The target was a cupin type-2 domain-containing protein from Bacteroidota.

Target sequence: MRSLFFVCIFLIAGRSAAAQTIFHLQEVVVPEDAGNIYVQKLSEDTLTSSYFIQVRDTVRRHYHAHHTEQIFVLEGSGIMFIGTENHEIQAGDYFLIPVGTEHAVRSTGNVPLQVLSIQSPFFDGKDRIFTDE

Starting nanobody, numbered sequentially along the chain: QVQLVESGGGLVQAGGSLRLSCVVSGSIPGVASMGWYRQAPGKQRELVAAISSGGNTDYVDSVKGRFTISKDNAKKTVYLQMNSLKPEDTADYFCNLTPLNPNAPPVWGQGTQVTVSS

Predicted complex (target, then binder):
């Protein structure tokens, strides 16, 4: 028992990457001092990046010059401004924000808005353009 | 609370190399990307190289193959290796930190001058 485990573990005991590939998003702990917006990176490669985002109040109106963004609402509710329209959103909702499309959000209700955000290609913030007054 | 301090600029002959460093001090709240910008006299500041929080990089075409951005998370330091320098690379070089939180402002360093003589 010890010798078989010893040999296998020594030869293949690199990163056990399986522990870092699955997130239980409903169990993400947001620090108490996070303030209005909390962003946690979930994944990234050259083709896409993904984030857990909590919003207590608002996200400023902006667009992404070279990215699409897909949103899945995990918890809470809000008013999503996309282009010239507003939409009520709630847990379970999915939507895409096309490249170059102005958007903003206001969290509503008694619990913070929490979303999964997927941006393609990978996001570095360098193409984000604010359009608020 | 976050501060960026650049170093490594100077005078170098064309064809030479320099390595810029940017040390990040203070607490970075959440996810951010880093980058290097440059500004030549009479010109607008332009992005030179960017590195995402996950380590993916991008470059302006004029420096591809000559410049390499990298980071050392343990030292909280971002580097720009500049090889095959040309006189047109002469500029003030600025480190930038861009929070992914859209309501958080970007952070800029004070800059480090690079002068490439012909």
């Amino acid at each position: 028992m010890r010798s078989l485990f010893f040999v296998c573990i020594f030869l293949i005991a690199g990163r056990s990457a399986a522990a870092q590939t699955i997130f239980h998003l409903q169990e993400v702990v947001v620090p108490e001092d996070a303030g209005n917006i909390y962003v946690q990176k979930l994944s990234e490669d050259t083709l896409t990046s993904s984030y857990f985002i909590q919003v207590r109040d608002t996200v400023r109106r902006h667009y992404h010059a070279h990215h699409t963004e897909q949103i899945f609402v995990l918890e809470g509710s809000g008013i999503m401004f996309i282009g010239t329209e507003n939409h009520e959103i709630q847990a379970g909702d999915y939507f895409l924000i096309p490249v170059g499309t102005e958007h903003a959000v206001r969290s509503t209700g008694n619990v913070p808005l929490q979303v999964l955000s997927i941006q393609s290609p990978f996001f570095d913030g360098k193409d984000r353009i604010f359009t608020d007054e | 609370q976050v501060q960026l301090v650049e170093s490594g600029g100077g005078l170098v002959q064309a064809g030479g190399s320099l390595r810029l460093s940017c040390v990040v001090s203070g607490s970075i709240p959440g996810v951010a990307s880093m980058g290097w910008y440059r500004q030549a006299p009479g010109k607008q500041r332009e992005l030179v190289a960017a590195i995402s929080s996950g380590g993916n990089t991008d470059y302006v075409d004029s420096v591809k193959g000559r410049f390499t951005i990298s980071k050392d998370n343990a030292k909280k330091t971002v580097y720009l290796q500049m090889n095959s320098l040309k006189p047109e690379d002469t500029a003030d070089y600025f480190c930038n930190l861009t929070p992914l939180n859209p309501n958080a402002p970007p952070v800029w360093g004070q800059g480090t001058q690079v002068t490439v003589s012909s």

All structures and outcomes reflect a computed view of the interface, and none was measured in a laboratory.

The first step changed binder glycine 54 to arginine and alanine 104 to valine. The Gly54 backbone, in CDR2, had hydrogen-bonded to target Glu44, while Ala104 in CDR3 had no stable partner. With these substitutions, the binder was predicted to hold the target far less firmly. It could not be placed reliably, perhaps because arginine crowded the turn beside Glu44. The starting design remained the template, the best design so far and the basis for the next step.

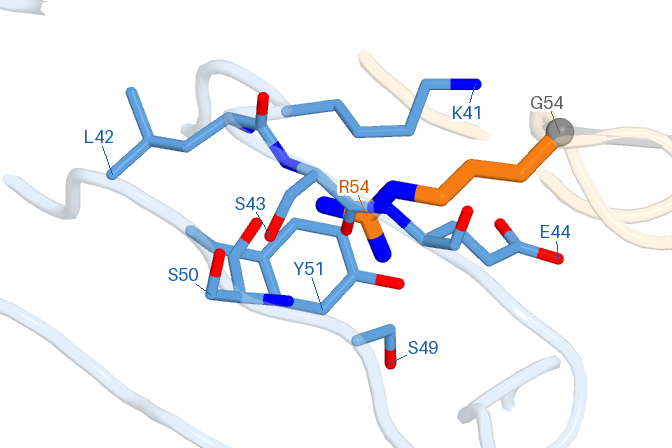
Glycine 54 to arginine, overlaid on the earlier pose near target Lys41 and Glu44, with the old residue gray, the new one orange and target residues blue. Each close-up shows one of several predicted models, with close polar atoms joined by dashes; only those that persist from model to model count as bonds in the text.

Step 2 changed proline 99 to glutamate and proline 102 to valine in CDR3. The Pro99 backbone had bonded to target Arg128, and Pro102 had rested against target Ile37, Val59, His62, Arg128 and Phe130. The variant appeared likely to bind about as tightly as the template, which was retained. Glu99 kept the backbone bond and Val102 kept every partner except Ile37, suggesting that another small nonpolar residue could serve this patch.

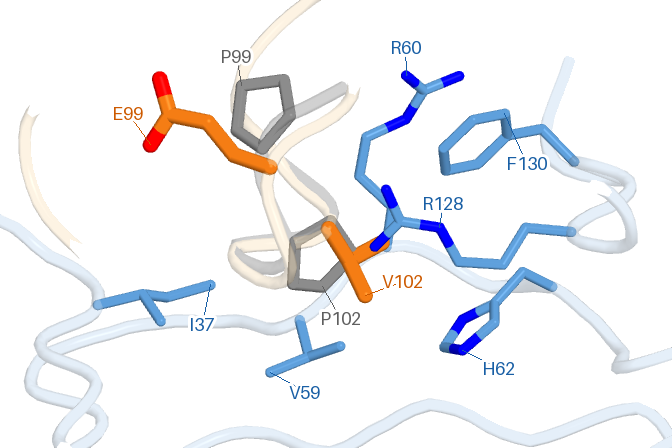
Proline 99 to glutamate and proline 102 to valine, near target Val59, His62, Arg128 and Phe130.

Step 3 changed serine 33 to tyrosine in CDR1 and serine 53 to proline in CDR2. Ser33 had hydrogen-bonded to the backbone of target Asp124, and the Ser53 backbone to target Lys41. Predicted binding worsened sharply. No dependable arrangement emerged; tyrosine may have been too bulky, or proline may have distorted its loop.

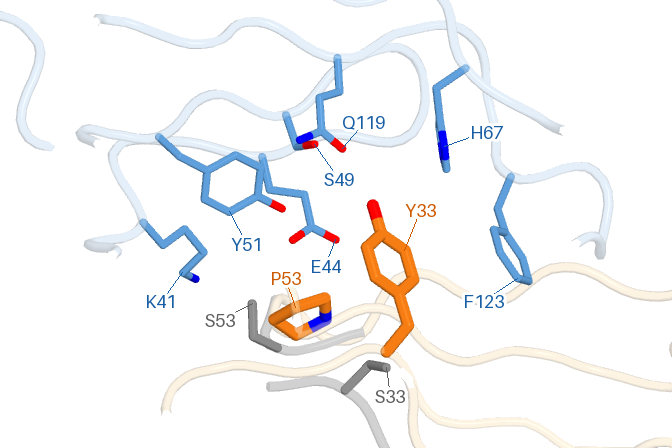
Serine 33 to tyrosine and serine 53 to proline, with target Lys41, Glu44, Tyr51 and Phe123.

Step 4 changed serine 53 to aspartate and asparagine 101 to serine. The original residues had bonded to target Lys41 and the backbone of target Ile37, respectively. Against the template, computed binding was judged roughly equivalent, and neither substitution was kept. Asp53 formed a salt bridge with Lys41, while Ser101 left Ile37 and made a backbone bond to target Arg128. Gains and losses may have cancelled.

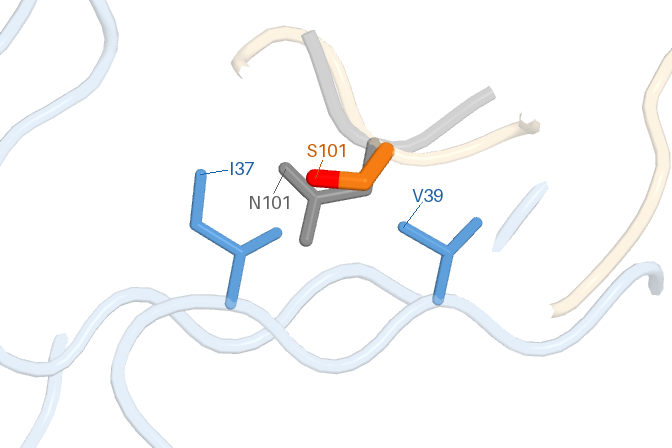
Asparagine 101 to serine, beside target Ile37 and Val39.

Step 5 changed proline 102 to isoleucine and asparagine 103 to aspartate. Pro102 had occupied the patch around target Phe130, while Asn103 had touched target Ile37 and Arg60 and bonded to the target backbone at Thr58 and Arg60. With this pair, the binder was predicted to grip more firmly, and it became the template. Ile102 met target Val59, His62, Arg128 and Phe130, and Asp103 bonded to target Asn36 while staying against Ile37. Either a fuller nonpolar fit or the new bond could have helped.

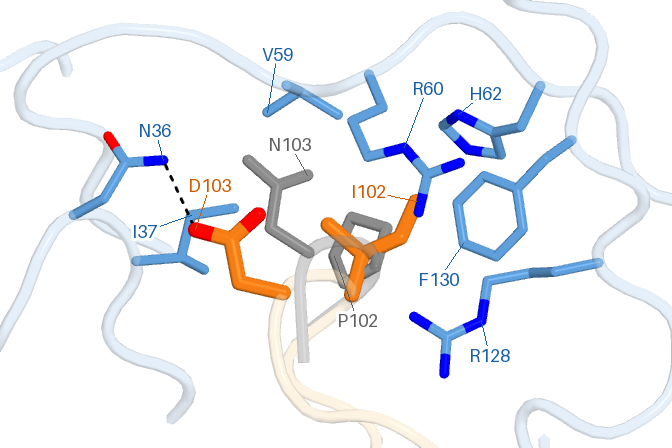
Proline 102 to isoleucine and asparagine 103 to aspartate, with target Asn36, Ile37, His62 and Phe130.

Step 6 changed alanine 50 to proline and serine 53 to glycine in CDR2. Ala50 had lain against target Lys126, and Ser53 had bonded to target Lys41. The variant was expected to bind far less tightly than the template. Its position on the target was uncertain, possibly because proline disrupted the strand or glycine loosened the loop.

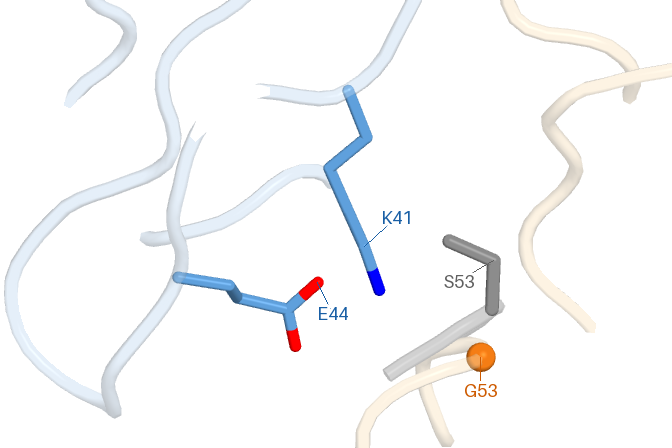
Serine 53 to glycine, near target Lys41 and Glu44.

Step 7 changed serine 52 to valine and threonine 57 to serine. Ser52 had bonded to target Glu44 and touched target Phe122, which Thr57 only grazed. Modelled binding worsened. The binder shifted, Ser57 made no lasting contact, and Val52 lay against target Glu44, Phe122 and Asp124. Replacing a hydrogen-bond donor with a nonpolar group between two carboxylates was a plausible cost.

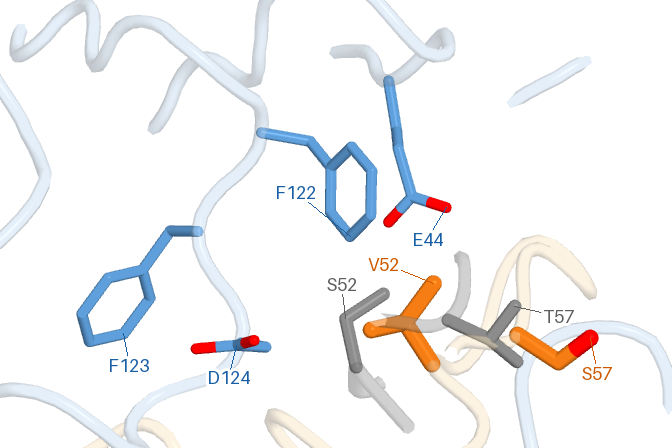
Serine 52 to valine and threonine 57 to serine, with target Glu44, Phe122 and Asp124.

Step 8 changed glycine 55 to proline and asparagine 56 to glutamine. Gly55 had brushed target Glu44, whereas Asn56 had bonded to it and touched target Thr46 and Phe122. Compared with the template, predicted binding was judged worse. Both new residues stayed near Glu44, but its hydrogen bonds from binder positions 54 and 56 disappeared. The longer amide or stiffer turn probably misaligned the donors.

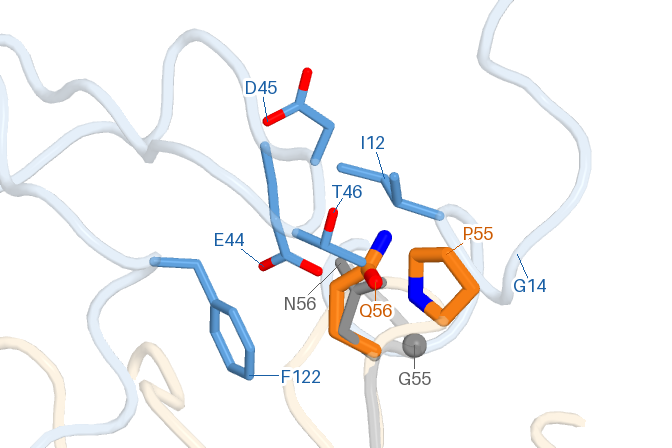
Glycine 55 to proline and asparagine 56 to glutamine near target Glu44, Thr46 and Phe122, with the old binder overlaid on the new pose.

Step 9 changed serine 53 to isoleucine and leucine 100 to phenylalanine. Ser53 had bonded to target Lys41; Leu100 had contacted target Tyr51, Phe123 and Asp124, with a backbone bond to Arg128. So altered, the binder was predicted to hold much less firmly. The isoleucine touched Lys41 without bonding, and Phe100 additionally reached target Val39, Ile53 and Gln119. The binder moved, and its Asn96 and Thr98 lost their bonds to target Lys126, which paired with binder Asp58. The added bulk may have displaced useful polar contacts.

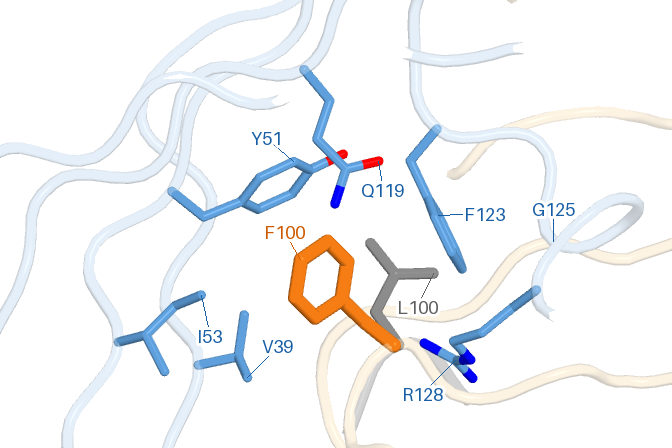
Leucine 100 to phenylalanine, among target Val39, Tyr51, Ile53, Gln119 and Phe123.

Step 10 changed glycine 54 to glutamine and asparagine 96 to alanine. These had bonded to target Glu44 and Lys126, respectively. Computed binding worsened greatly. Gln54 touched target Lys41 and Glu44 without the backbone bond, Ala96 had no steady partner, and binder Thr98 also lost its bond to Lys126. A new salt bridge from binder Asp58 to that lysine apparently could not compensate.

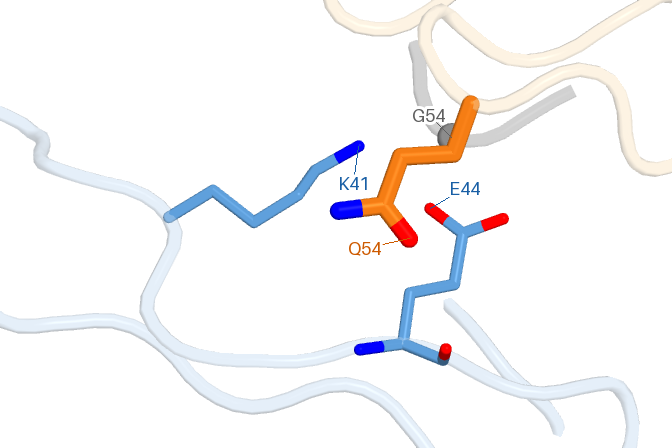
Glycine 54 to glutamine, beside target Lys41 and Glu44.

Step 11 changed serine 33 to tryptophan and isoleucine 102 to phenylalanine. Ser33 had bonded to target Asp124, and Ile102 had covered the patch around target Phe130. Set against the template, modelled binding was judged far worse. No trustworthy placement was found, suggesting that one or both rings were too large for their sites.

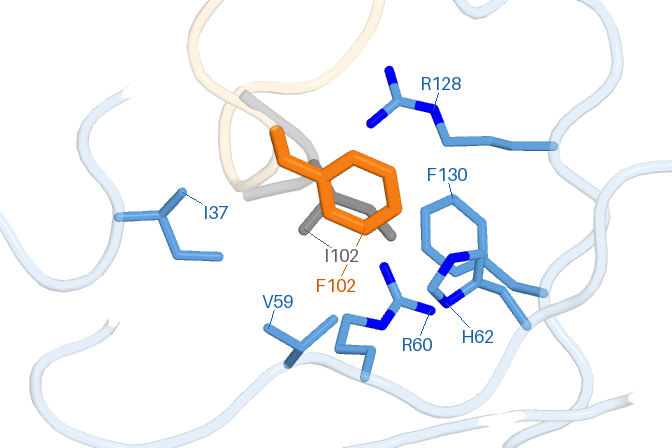
Isoleucine 102 to phenylalanine, overlaid on the earlier pose near target Val59, His62 and Phe130.

Step 12 changed threonine 98 to alanine and alanine 104 to valine. Thr98 had touched target Gly125 and bonded to Lys126, while Ala104 had no regular contact. With both substitutions, the predicted hold was less firm. Ala98 still met Gly125 but lacked the hydroxyl to accept a bond from lysine. That was the likelier cause, since Val104 remained unengaged.

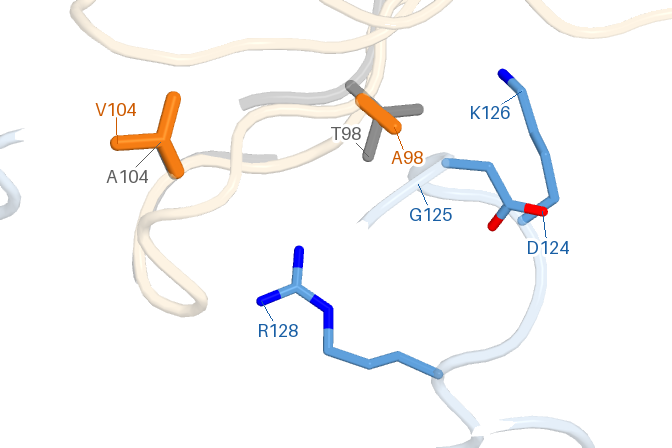
Threonine 98 to alanine and alanine 104 to valine, with target Gly125 and Lys126.

Step 13 changed leucine 100 to glutamate and aspartate 103 back to asparagine. Leu100 had sat against target Tyr51, Phe123 and Asp124, and Asp103 had bonded to target Asn36. This variant appeared likely to bind much less tightly than the template. Its contacts could not be assigned reliably. Because Asn103 had been accommodated earlier, suspicion fell on placing a carboxylate in a largely aromatic site.

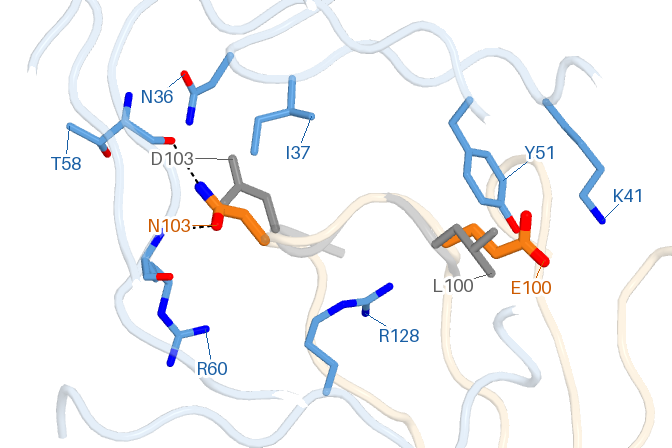
Leucine 100 to glutamate and aspartate 103 to asparagine, with target Asn36, Ile37, Tyr51 and Arg128.

Step 14 changed serine 53 to tyrosine and isoleucine 102 to valine. Ser53 had bonded to target Lys41, and Ile102 had touched target Val59, His62, Arg128 and Phe130. Predicted binding declined. Tyr53 merely leaned on Lys41, Val102 reached only Arg128 and Phe130, and binder Asn96 and Thr98 lost their bonds to target Lys126. Valine had covered more of the patch in step 2, so tyrosine may have contributed to the poorer fit.

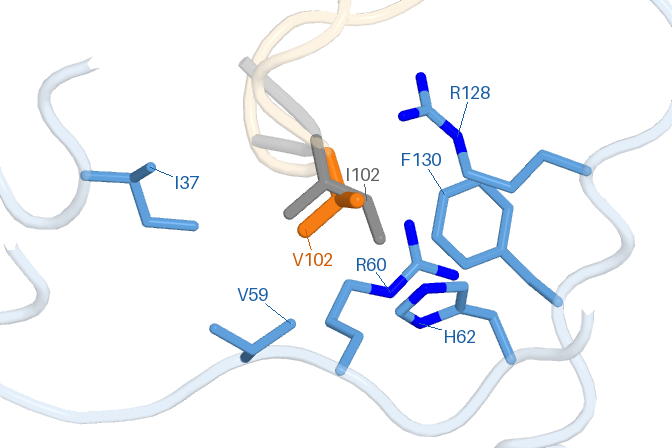
Isoleucine 102 to valine, near target Val59, His62, Arg128 and Phe130.

Step 15 changed alanine 32 to leucine in CDR1 and proline 106 to aspartate in CDR3. Neither original residue had consistently touched the target. Relative to the template, computed binding was judged better, and both substitutions were carried forward. Leu32 reached target Tyr51, Phe123 and Asp124, while Asp106 found no steady partner. Added nonpolar packing probably helped, although an indirect effect of Asp106 could not be excluded.

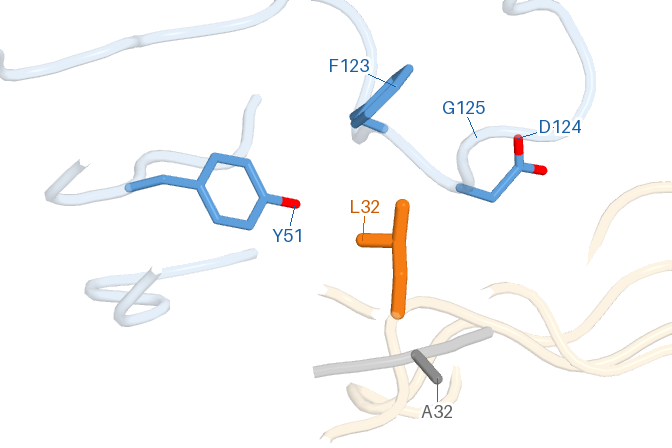
Alanine 32 to leucine, beside target Tyr51, Phe123 and Asp124.

Step 16 changed methionine 34 to leucine in CDR1 and threonine 98 to alanine. Met34 had skimmed target Lys126, and Thr98 had bonded to it. With these substitutions, the binder was expected to hold less firmly than the template. Leu34 still grazed Lys126, and Ala98 only brushed it and target Asp124. As in step 12, the missing hydroxyl was the probable cause.

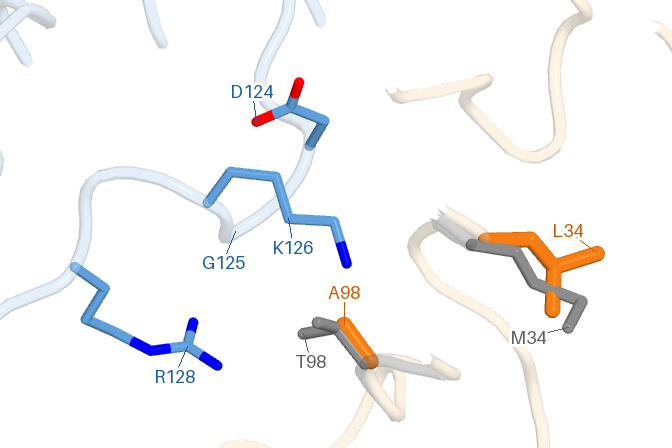
Methionine 34 to leucine and threonine 98 to alanine, near target Asp124 and Lys126.

The best design came from step 15 and was predicted to bind far better than the starting nanobody, with a confidently modelled interface. It combined alanine 32 to leucine, proline 102 to isoleucine, asparagine 103 to aspartate and proline 106 to aspartate.

Final sequence: QVQLVESGGGLVQAGGSLRLSCVVSGSIPGVLSMGWYRQAPGKQRELVAAISSGGNTDYVDSVKGRFTISKDNAKKTVYLQMNSLKPEDTADYFCNLTPLNIDAPDVWGQGTQVTVSS

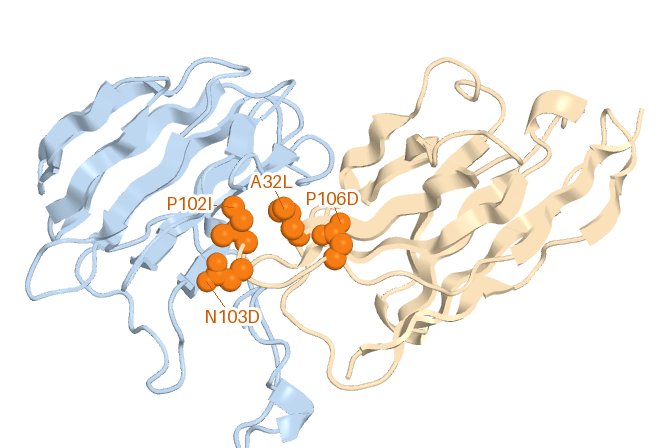
The final complex, with the target pale blue, the binder pale orange and side chains that differ from the start shown as orange spheres.

Because substitutions came in pairs, preferences at single positions remained inferences. The predictions favored medium-sized aliphatic side chains on two target surfaces: leucines at binder positions 32 and 100 against the area formed by Val39, Tyr51 and Phe123, and isoleucine at 102 against Val59, His62 and Phe130. Around these, they favored compact hydrogen-bonding residues. Binder Ser52, Gly54 and Asn56 served target Glu44; Asn96 and Thr98 served target Lys126; Ser33 served the backbone of target Asp124; and Asn101 and Asp103 served target Ile37 and Asn36. Serine or aspartate at binder position 53 suited target Lys41. The predictions disfavored designs with aromatic rings at binder positions 33, 53, 100 or 102, long side chains at 54, glutamate at 100 or prolines in CDR2, and those that gave up hydrogen bonds to target Glu44 or Lys126.